Q: What is the target, and where does the binder sit on it?

A: It is a MoaD/ThiS family protein from Thermogladius, one of a group of small, ubiquitin-like sulfur carriers. The binder, an antibody Fv, lies across exposed hydrophobic strand residues and the loops around them. Every structure and change in binding described here is a computed prediction rather than a measurement.

Q: Here are the sequences, with the heavy chain (HC) and light chain (LC) each numbered sequentially, not by an antibody scheme.

Target: MPRVKFMLWLKDKTGVSEEFISAGSLSELVNTLSSKYRVLDELYRRGELIVLVNGVSVNPAAPVSLKEEDEVVLLPPVSGG

Starting design: VH: QVQLVQSGAEVKKPGSSVKVSCKASGGSISDYLISWVRQAPGQGLEWMGWIWPVIDKTNYAQKFQGRVIITADESSNTAYMELNSLKSEDTAVYYCAKEEFHKNSPNYPHGVFALGIWGQGTMVTVSS VL: DIVLTQTPLSLPVSLGDQASISCRSSQSLVDGYLYYNFHWYLQKPGQSPKLLIYKVSSRASGVPDRFSGSGSGTDFTLKISRVEAEDLGVYFCSQLSQGFESTFGAGTKLELK

Modelled complex:
């Protein structure tokens, strides 16, 4: 299963720093997490959820396939100011 | 406010190394995506690499792979760029800069990043 | 890799002129990530670069409304409606990849005739 890591203050809202999610696509994974965590749903709908798949920034809604070894990193806005 | 303050100018001989520091204030370096960009005299901007400590990642431009090492020290709130095996064409001003996130619209929900905070630059002169 | 080609490389102007600077991408920026991660920077003499326009057309904080950006596909333009002395310097277009790798154009020097 893909590993999902919740960075910065997201982990305080989710209650865990990482989670394995059964999903074959990024959109499926994001939908699952948005249903489970209100904060992720809110960030996603505001266009403020930063998503990296194996270190590459992607549109959270993009039709990206996921493999079992993939790492998905979720960040809130990282503006310094 | 976030500020980036760099170490002073350096004069180096060919074949040596230089390590430029970039001290952050107004926030934790651990949270920042810090890019290093250089500018040879009279020339344009050239991206060298970045460090993003929160995700434990670095990335280097292919041109500098094997010669550049970018690090961050959380305790001193400082990022570093080390360039090895210096040549005369490495004479340049070296900048650190922080990527700033700009939200997009709900219909296009993905990250927009721009280098919004720049250090003052560090002149490195490589001469025999 | 994306290559950004700026024209002109030198733009002599008189104060009060309209100025137009072009940046052409070697690849069409139809992917929204690539398109919205297209920016302009201004480097005034003796200074670090500063963000001028982000997201193709959005002005950075403190940037006067005489600056405007536009474009799509391969062709992007920065316009200054009435050049002032404080606008002199070198303008760089940039594009940020999905791996956060920055690419810059060669620069356009806006200078007095």
């Amino acid at each position: 299963m893909p590993r999902v890591k919740f960075m910065l203050w997201l982990k305080d809202k989710t209650g865990v720093s990482e989670e394995f999610i059964s999903a074959g696509s990024l959109s499926e994974l994001v939908n699952t997490l948005s249903s489970k965590y209100r904060v992720l749903d809110e960030l996603y709908r505001r266009g403020e959820l930063i998503v990296l798949v194996n270190g590459v920034s992607v549109n959270p809604a993009a039709p990206v396939s996921l493999k079992e070894e993939d790492e998905v990193v979720l960040l809130p806005p990282v503006s310094g100011g | 406010q976030v500020q980036l303050v760099q170490s002073g100018a350096e004069v180096k001989k060919p074949g040596s190394s230089v390590k430029v520091s970039c001290k952050a204030s107004g926030g934790s370096i651990s949270d920042y995506l810090i890019s290093w960009v250089r500018q040879a005299p009279g020339q344009g901007l050239e991206w060298m690499g970045w460090i993003w400590p929160v995700i434990d990642k670095t990335n280097y431009a292919q041109k500098f792979q094997g010669r550049v090492i970018i690090t961050a020290d959380e305790s001193s709130n400082t990022a570093y760029m080390e360039l090895n095996s210096l040549k005369s064409e490495d004479t340049a001003v070296y900048y650190c800069a922080k990527e700033e996130f700009h939200k997009n619209s709900p219909n296009y929900p993905h990250g927009v990043f721009a280098l919004g905070i720049w250090g003052q630059g560090t002149m490195v002169t490589v001469s025999s | 890799d994306i290559v950004l080609t700026q024209t002109p490389l030198s733009l002599p102007v008189s104060l009060g002129d309209q100025a137009s600077i072009s940046c052409r991408s070697s690849q069409s920026l139809v992917d929204g990530y690539l398109y919205y991660n297209f920016h302009w920077y201004l480097q005034k003499p003796g200074q670090s670069p500063k963000l001028l326009i982000y997201k193709v057309s959005s002005r950075a904080s403190g940037v006067p409304d005489r600056f405007s950006g536009s474009g799509s596909g391969t062709d992007f333009t920065l316009k200054i409606s009435r050049v002032e002395a404080e606008d002199l310097g070198v303008y760089f277009c940039s594009q940020l990849s999905q791996g956060f790798e920055s690419t810059f154009g060669a620069g356009t020097k806006l200078e007095l005739k």

How do they meet?

A: HC Trp52, Ile55, Phe101 and Phe113, together with LC Phe100, cover the target's Ile50, Leu52 and Leu75. HC Lys103 forms a salt bridge with target Glu48, and LC Gln98 pairs backbone to backbone with target Ser57.

Q: The first round makes LC G99T, in CDR-L3. What happens?

A: Predicted affinity rises sharply. Glycine has no steady target contact, and threonine only grazes the target's Gly55 and Val56. The gains lie elsewhere: LC Gln98 packs against Val56, LC Tyr33 hydrogen-bonds to Ser57, and HC Ile55 reaches Met7. Threonine restricts the backbone more than glycine does, so it may hold CDR-L3 in a shape that suits this target loop. The substitution is carried forward.

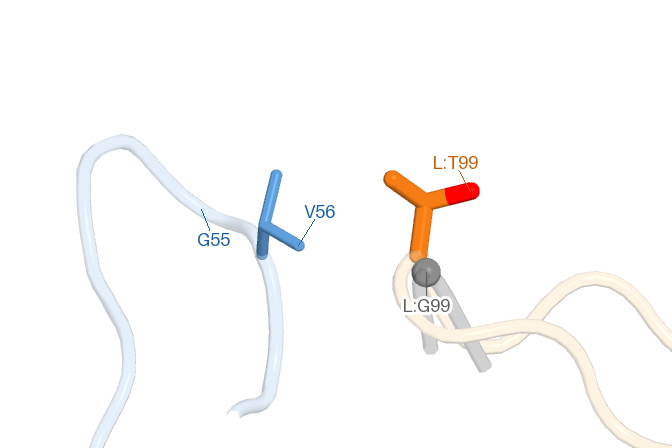
LC G99T beside target Gly55 and Val56, with the old side chain in gray, the new one in orange and target residues in blue. Here and below, any dashes link polar atoms that lie close in one sampled model; a bond that most other predictions lack is treated as absent in the text.

Q: What about HC D31N + H110V, in CDR-H1 and CDR-H3?

A: The pair scores below the best design so far and is dropped. HC Asp31 rests against target Val78, whereas asparagine only brushes Val78 and Leu8. Valine at HC 110 packs on target Asn59 as histidine does. HC Tyr32 loses its contact with Ile50 and its hydrogen bonds to the backbone of Pro76 and Val78. A looser CDR-H1 may contribute, but the two substitutions cannot be judged separately.

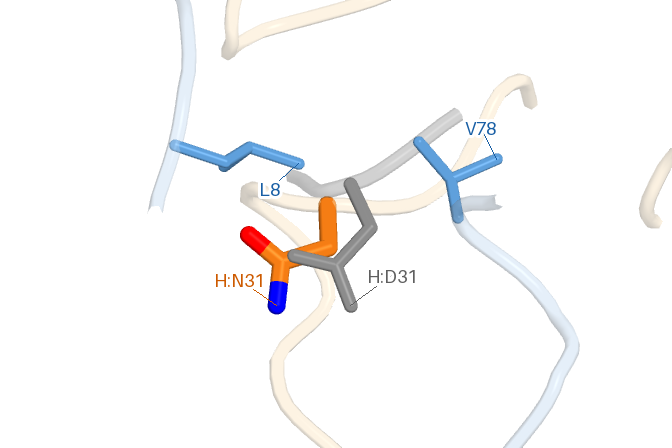
HC D31N with target Leu8 and Val78.

Q: How does HC N104Y, in CDR-H3, fare?

A: It is predicted to bind more weakly, so it is not kept. Asparagine makes no steady contact, while tyrosine packs against the target's Gly47 and Pro60, pairs its backbone with Gly47 and hydrogen-bonds to the Leu49 backbone. Meanwhile HC Asp31 leaves Val78, and HC Tyr32 lets go of Ile50 and Pro76. The local gain may come at a cost to the fit elsewhere.

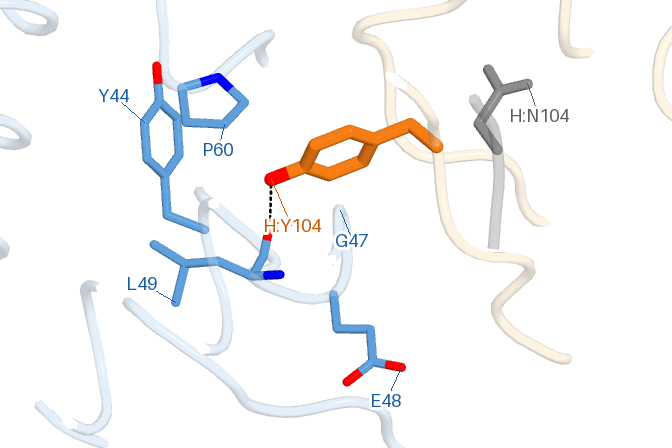
HC N104Y with target Gly47, Leu49 and Pro60.

Q: And LC Q98I, in CDR-L3?

A: Predicted affinity falls steeply, and the glutamine stays. It packs on target Val56 and holds the Ser57 backbone through both its own backbone and its side chain. With isoleucine the antibody adopts a different pose, in which this residue bonds to the Asn59 backbone and touches Ala62. Isoleucine's side chain cannot hydrogen-bond, which plausibly removes an anchor that sets the antibody's position along the loop.

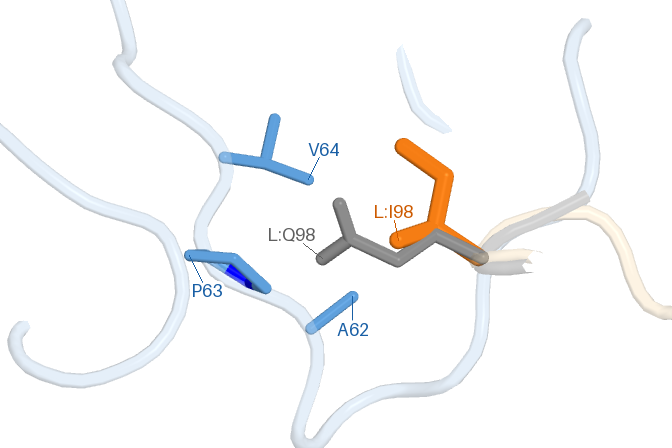
LC Q98I with target Ala62, Pro63 and Val64.

Q: What does HC G111S do in CDR-H3?

A: It scores below the best design so far and is set aside. Glycine has no steady contact, and serine just skims the target's Leu49, Ile50 and Ser57, although HC Lys103 gains a salt bridge with Glu48. The contacts do not clearly explain the decline. One possibility is that the hydroxyl finds no target partner in this loop conformation.

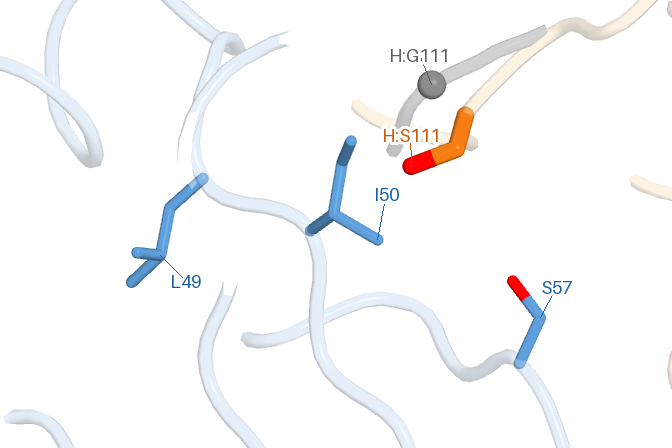
HC G111S with target Leu49, Ile50 and Ser57.

Q: How about HC D31E + LC Q98D?

A: Binding is predicted to weaken, and neither is kept. Glutamate at HC 31 retains target Val78 and also reaches Leu8. Aspartate at LC 98 preserves the Val56 contact and the backbone pairing with Ser57, but the side-chain hydrogen bond disappears, as does the bond from LC Tyr33 to Ser57. Aspartate is shorter than glutamine and lacks its amide donor. That fits the isoleucine result, though HC D31E could share the blame.

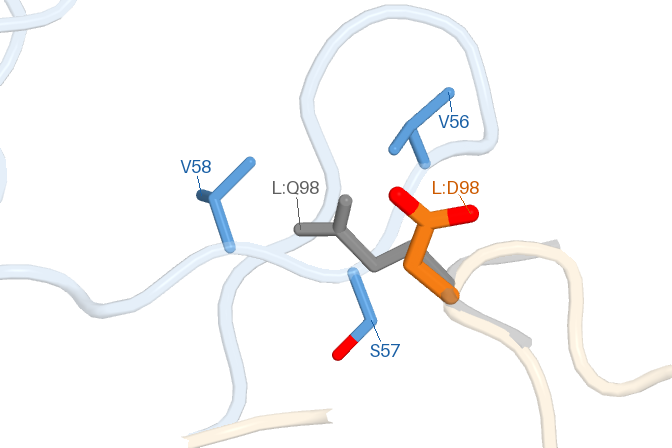
LC Q98D with target Val56, Ser57 and Val58.

Q: What comes of HC D31E + W52R, the latter in CDR-H2?

A: Predicted affinity falls, and the pair is discarded. HC Trp52 lies on the target's Leu52 and Leu75. With arginine there, the antibody docks differently: the new side chain forms salt bridges with Glu42 and Glu48 but sits near the like charge of Arg46. HC Glu31 has no steady contact in that pose. A charged side chain is probably a poor replacement for a broad ring over two leucines.

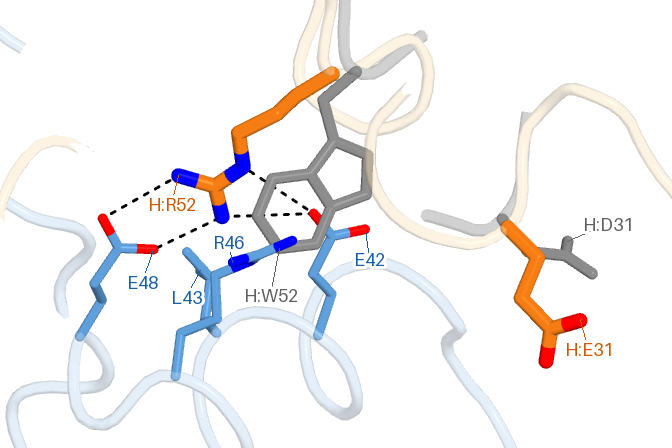
HC W52R + D31E with target Glu42, Arg46 and Glu48.

Q: What happens with HC P109G + LC T99I?

A: This variant scores far below the best design so far and is dropped. Beforehand, HC Pro109 packs on target Asn59 and LC Thr99 lightly touches Gly55 and Val56. Afterward, the prediction cannot place the antibody reliably, so there are no new contacts to read. Glycine may loosen CDR-H3, or isoleucine may crowd CDR-L3.

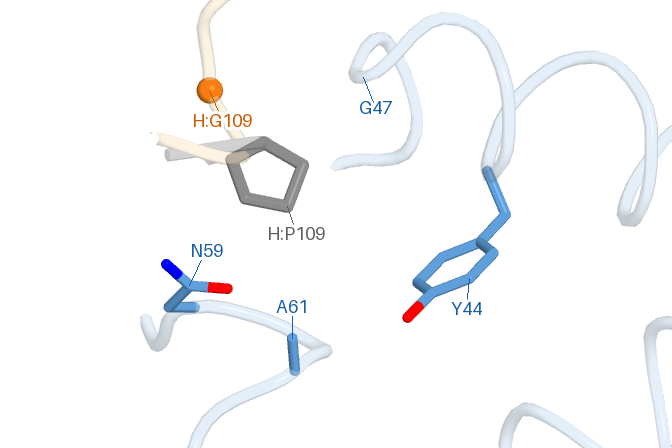
HC P109G with target Tyr44, Gly47, Asn59 and Ala61.

Q: And HC P109H + H110L, side by side in CDR-H3?

A: A large drop in affinity is predicted, so both are left behind. The original residues both lean on target Asn59. Leucine keeps that contact, but histidine at HC 109 moves to Pro60, the pose shifts, and LC Tyr33 loses its hydrogen bond to Ser57. Both replacements of Pro109 accompany steep declines, suggesting that its rigid ring shapes the loop, although neither is made alone.

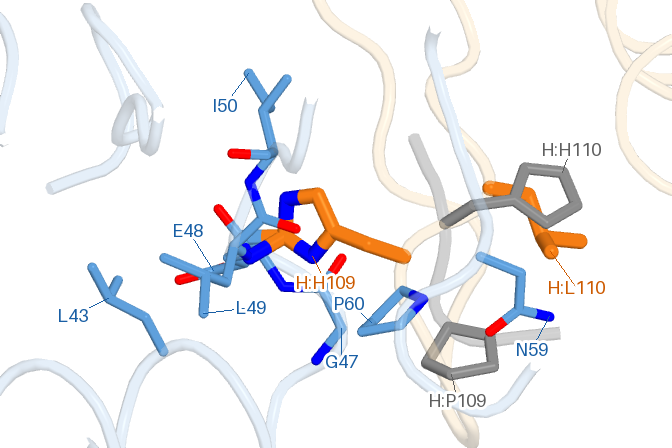
HC P109H + H110L with target Asn59 and Pro60.

Q: What is the effect of HC F113K + LC F100V?

A: The design is predicted to bind much more weakly, and both phenylalanines stay. HC Phe113 covers target Ile50, and LC Phe100 covers Leu52 and Ser57. Without them, no dependable pose emerges. Lysine brings a charge to a hydrophobic surface and valine offers much less area than a ring, so either could undermine the center of the interface.

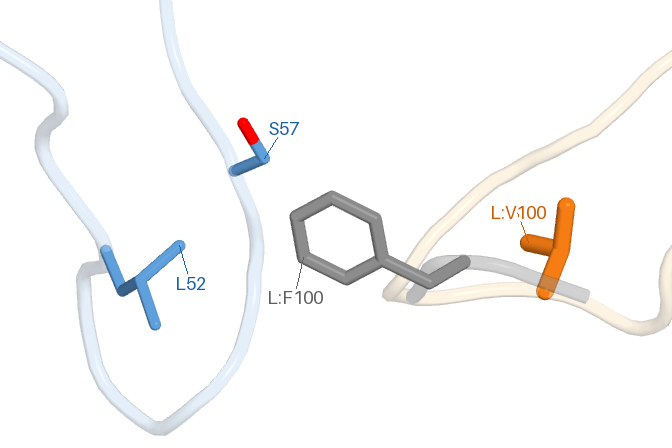
LC F100V with target Leu52 and Ser57.

Q: What if two earlier substitutions are combined, as HC N104Y + G111S?

A: Predicted affinity rises, even though each lowers it alone, and both are carried forward. Neither original residue has a steady contact. Tyr104 engages the target's Gly47, Leu49 and Pro60 as it does on its own, but Ser111 now hydrogen-bonds to the Val58 backbone and, through its own backbone, to Asn59. HC Pro106 also gains Arg45. Tyrosine may seat the loop where serine can find partners. HC Tyr32 loses the same contacts as in the second round, so that loss alone does not decide an outcome.

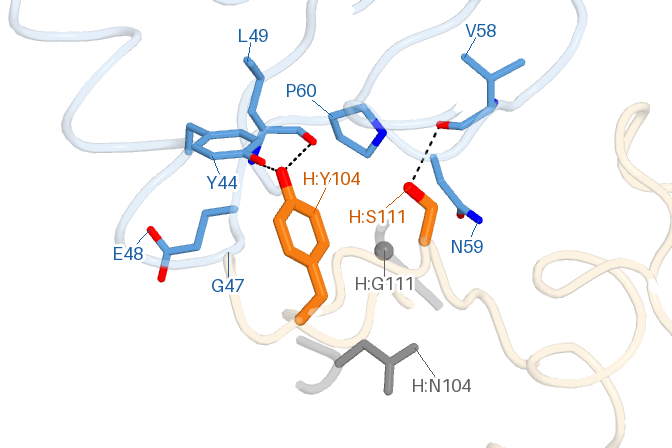
HC N104Y + G111S with target Gly47, Leu49, Val58, Asn59 and Pro60.

Q: Building on that design, how does HC K103P + LC G32N do?

A: It scores above its parent and becomes the best design so far. HC Lys103 packs on the target's Gly47 and Glu48, with no salt bridge at this stage, and proline keeps only the Glu48 contact. LC 32, in CDR-L1, just brushes target Asn59 as either glycine or asparagine. Contacts do not account for the gain. Both substitutions reduce backbone freedom and might help preshape their loops, but neither can be given the credit alone.

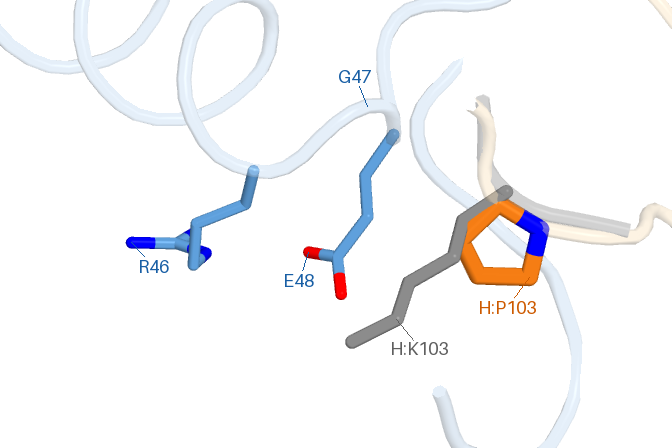
HC K103P with target Arg46, Gly47 and Glu48.

Q: What about HC F101Y, in CDR-H3?

A: Predicted affinity falls a long way, and phenylalanine is retained. It packs against the target's Glu48 and Ile50. Tyrosine keeps Ile50 and adds hydrogen bonds to the Gly47 backbone and to Ser79, but gives up Glu48. HC Pro106 also comes off the helix residues Tyr44 and Arg45, and HC Tyr32 off Val78. Accommodating the hydroxyl may displace an already well-fitted loop.

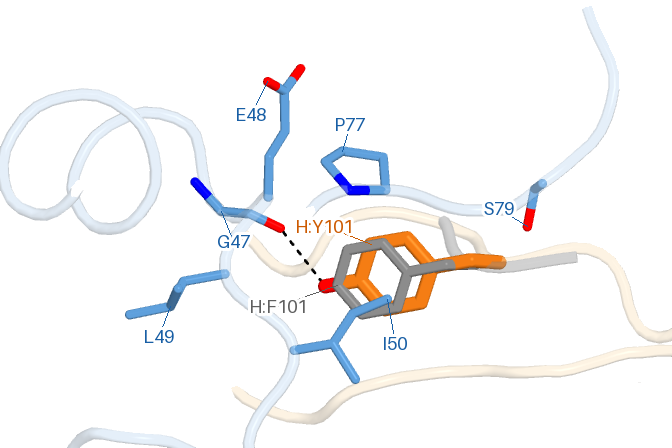
HC F101Y with target Gly47, Glu48, Ile50 and Ser79.

Q: How does LC Y36G, in CDR-L1, turn out?

A: It scores well below the best design so far and is not adopted. Neither residue makes steady contact with the target, yet the interface rearranges. HC Pro109 and His110 gain contacts with target Asn59, and HC Val54 with Leu75, while HC Pro106 loses Tyr44 and Arg45 and HC Tyr32 loses Val78. The tyrosine probably supports the binding loops from within the antibody.

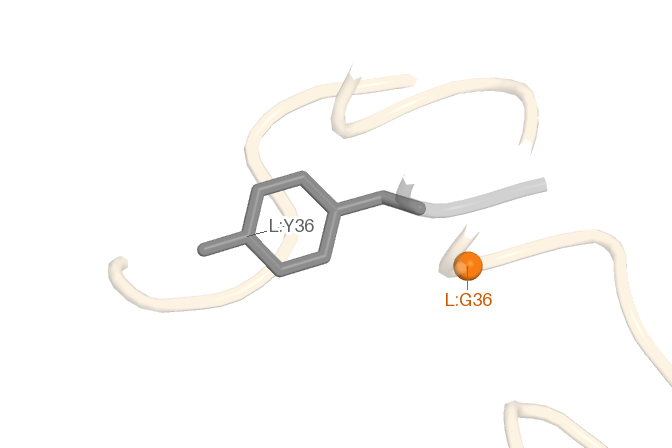
LC Y36G, with no target residue close enough to be drawn.

Q: And HC K98F, at the base of CDR-H3?

A: Much weaker binding is predicted, so the lysine remains. It makes only glancing contact with the target's Val78 and Ser79, but with phenylalanine the complex has no trustworthy pose. So slight a contact hardly explains this. A bulky ring here may disturb how CDR-H3 leaves the framework.

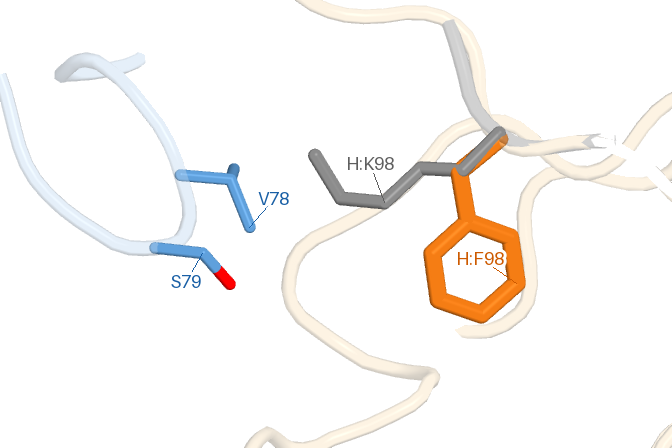
HC K98F with target Val78 and Ser79.

Q: Which design comes out best overall?

A: The one from round twelve, carrying HC K103P + N104Y + G111S and LC G32N + G99T. It scores far above the starting design, and its interface is predicted with confidence.

Its sequence is: VH: QVQLVQSGAEVKKPGSSVKVSCKASGGSISDYLISWVRQAPGQGLEWMGWIWPVIDKTNYAQKFQGRVIITADESSNTAYMELNSLKSEDTAVYYCAKEEFHPYSPNYPHSVFALGIWGQGTMVTVSS VL: DIVLTQTPLSLPVSLGDQASISCRSSQSLVDNYLYYNFHWYLQKPGQSPKLLIYKVSSRASGVPDRFSGSGSGTDFTLKISRVEAEDLGVYFCSQLSQTFESTFGAGTKLELK

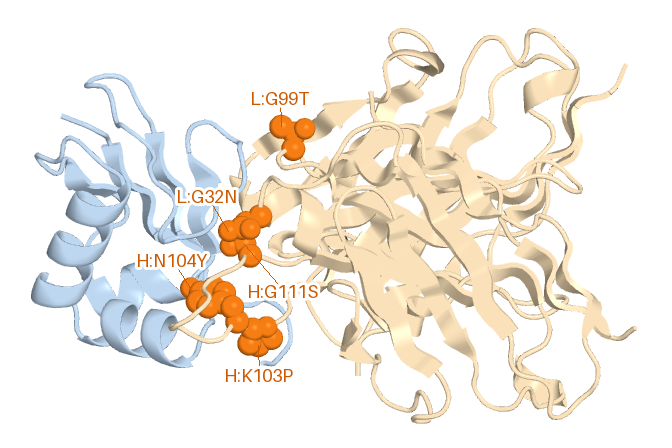
The whole final complex, with the target in pale blue, the binder in pale orange and side chains that differ from the start as orange spheres.

Q: What does this target want from a binder?

A: The predictions favor aromatic cover for the target's Ile50, Leu52 and Leu75, supplied by HC Trp52, Phe101 and Phe113 and LC Phe100. Along the target loop from Val56 to Asn59, they favor well-placed hydrogen bonding from LC Gln98, LC Tyr33 and HC Ser111. That serine helps only together with HC Tyr104, which fits against target Gly47 and Pro60. They also favor residues likely to steady the loops: LC Thr99 most clearly, and more tentatively HC Pro103 and Pro109, with HC Pro106 resting on the target's helix.

They disfavor charges over the hydrophobic patch, a hydroxyl on the ring at HC 101, and losing the amide at LC 98. LC Tyr36 and HC Lys98 are best left in place despite having little or no target contact. Extra hydrogen bonds or salt bridges do not by themselves raise predicted affinity, and seem to help only when the surrounding loops still fit.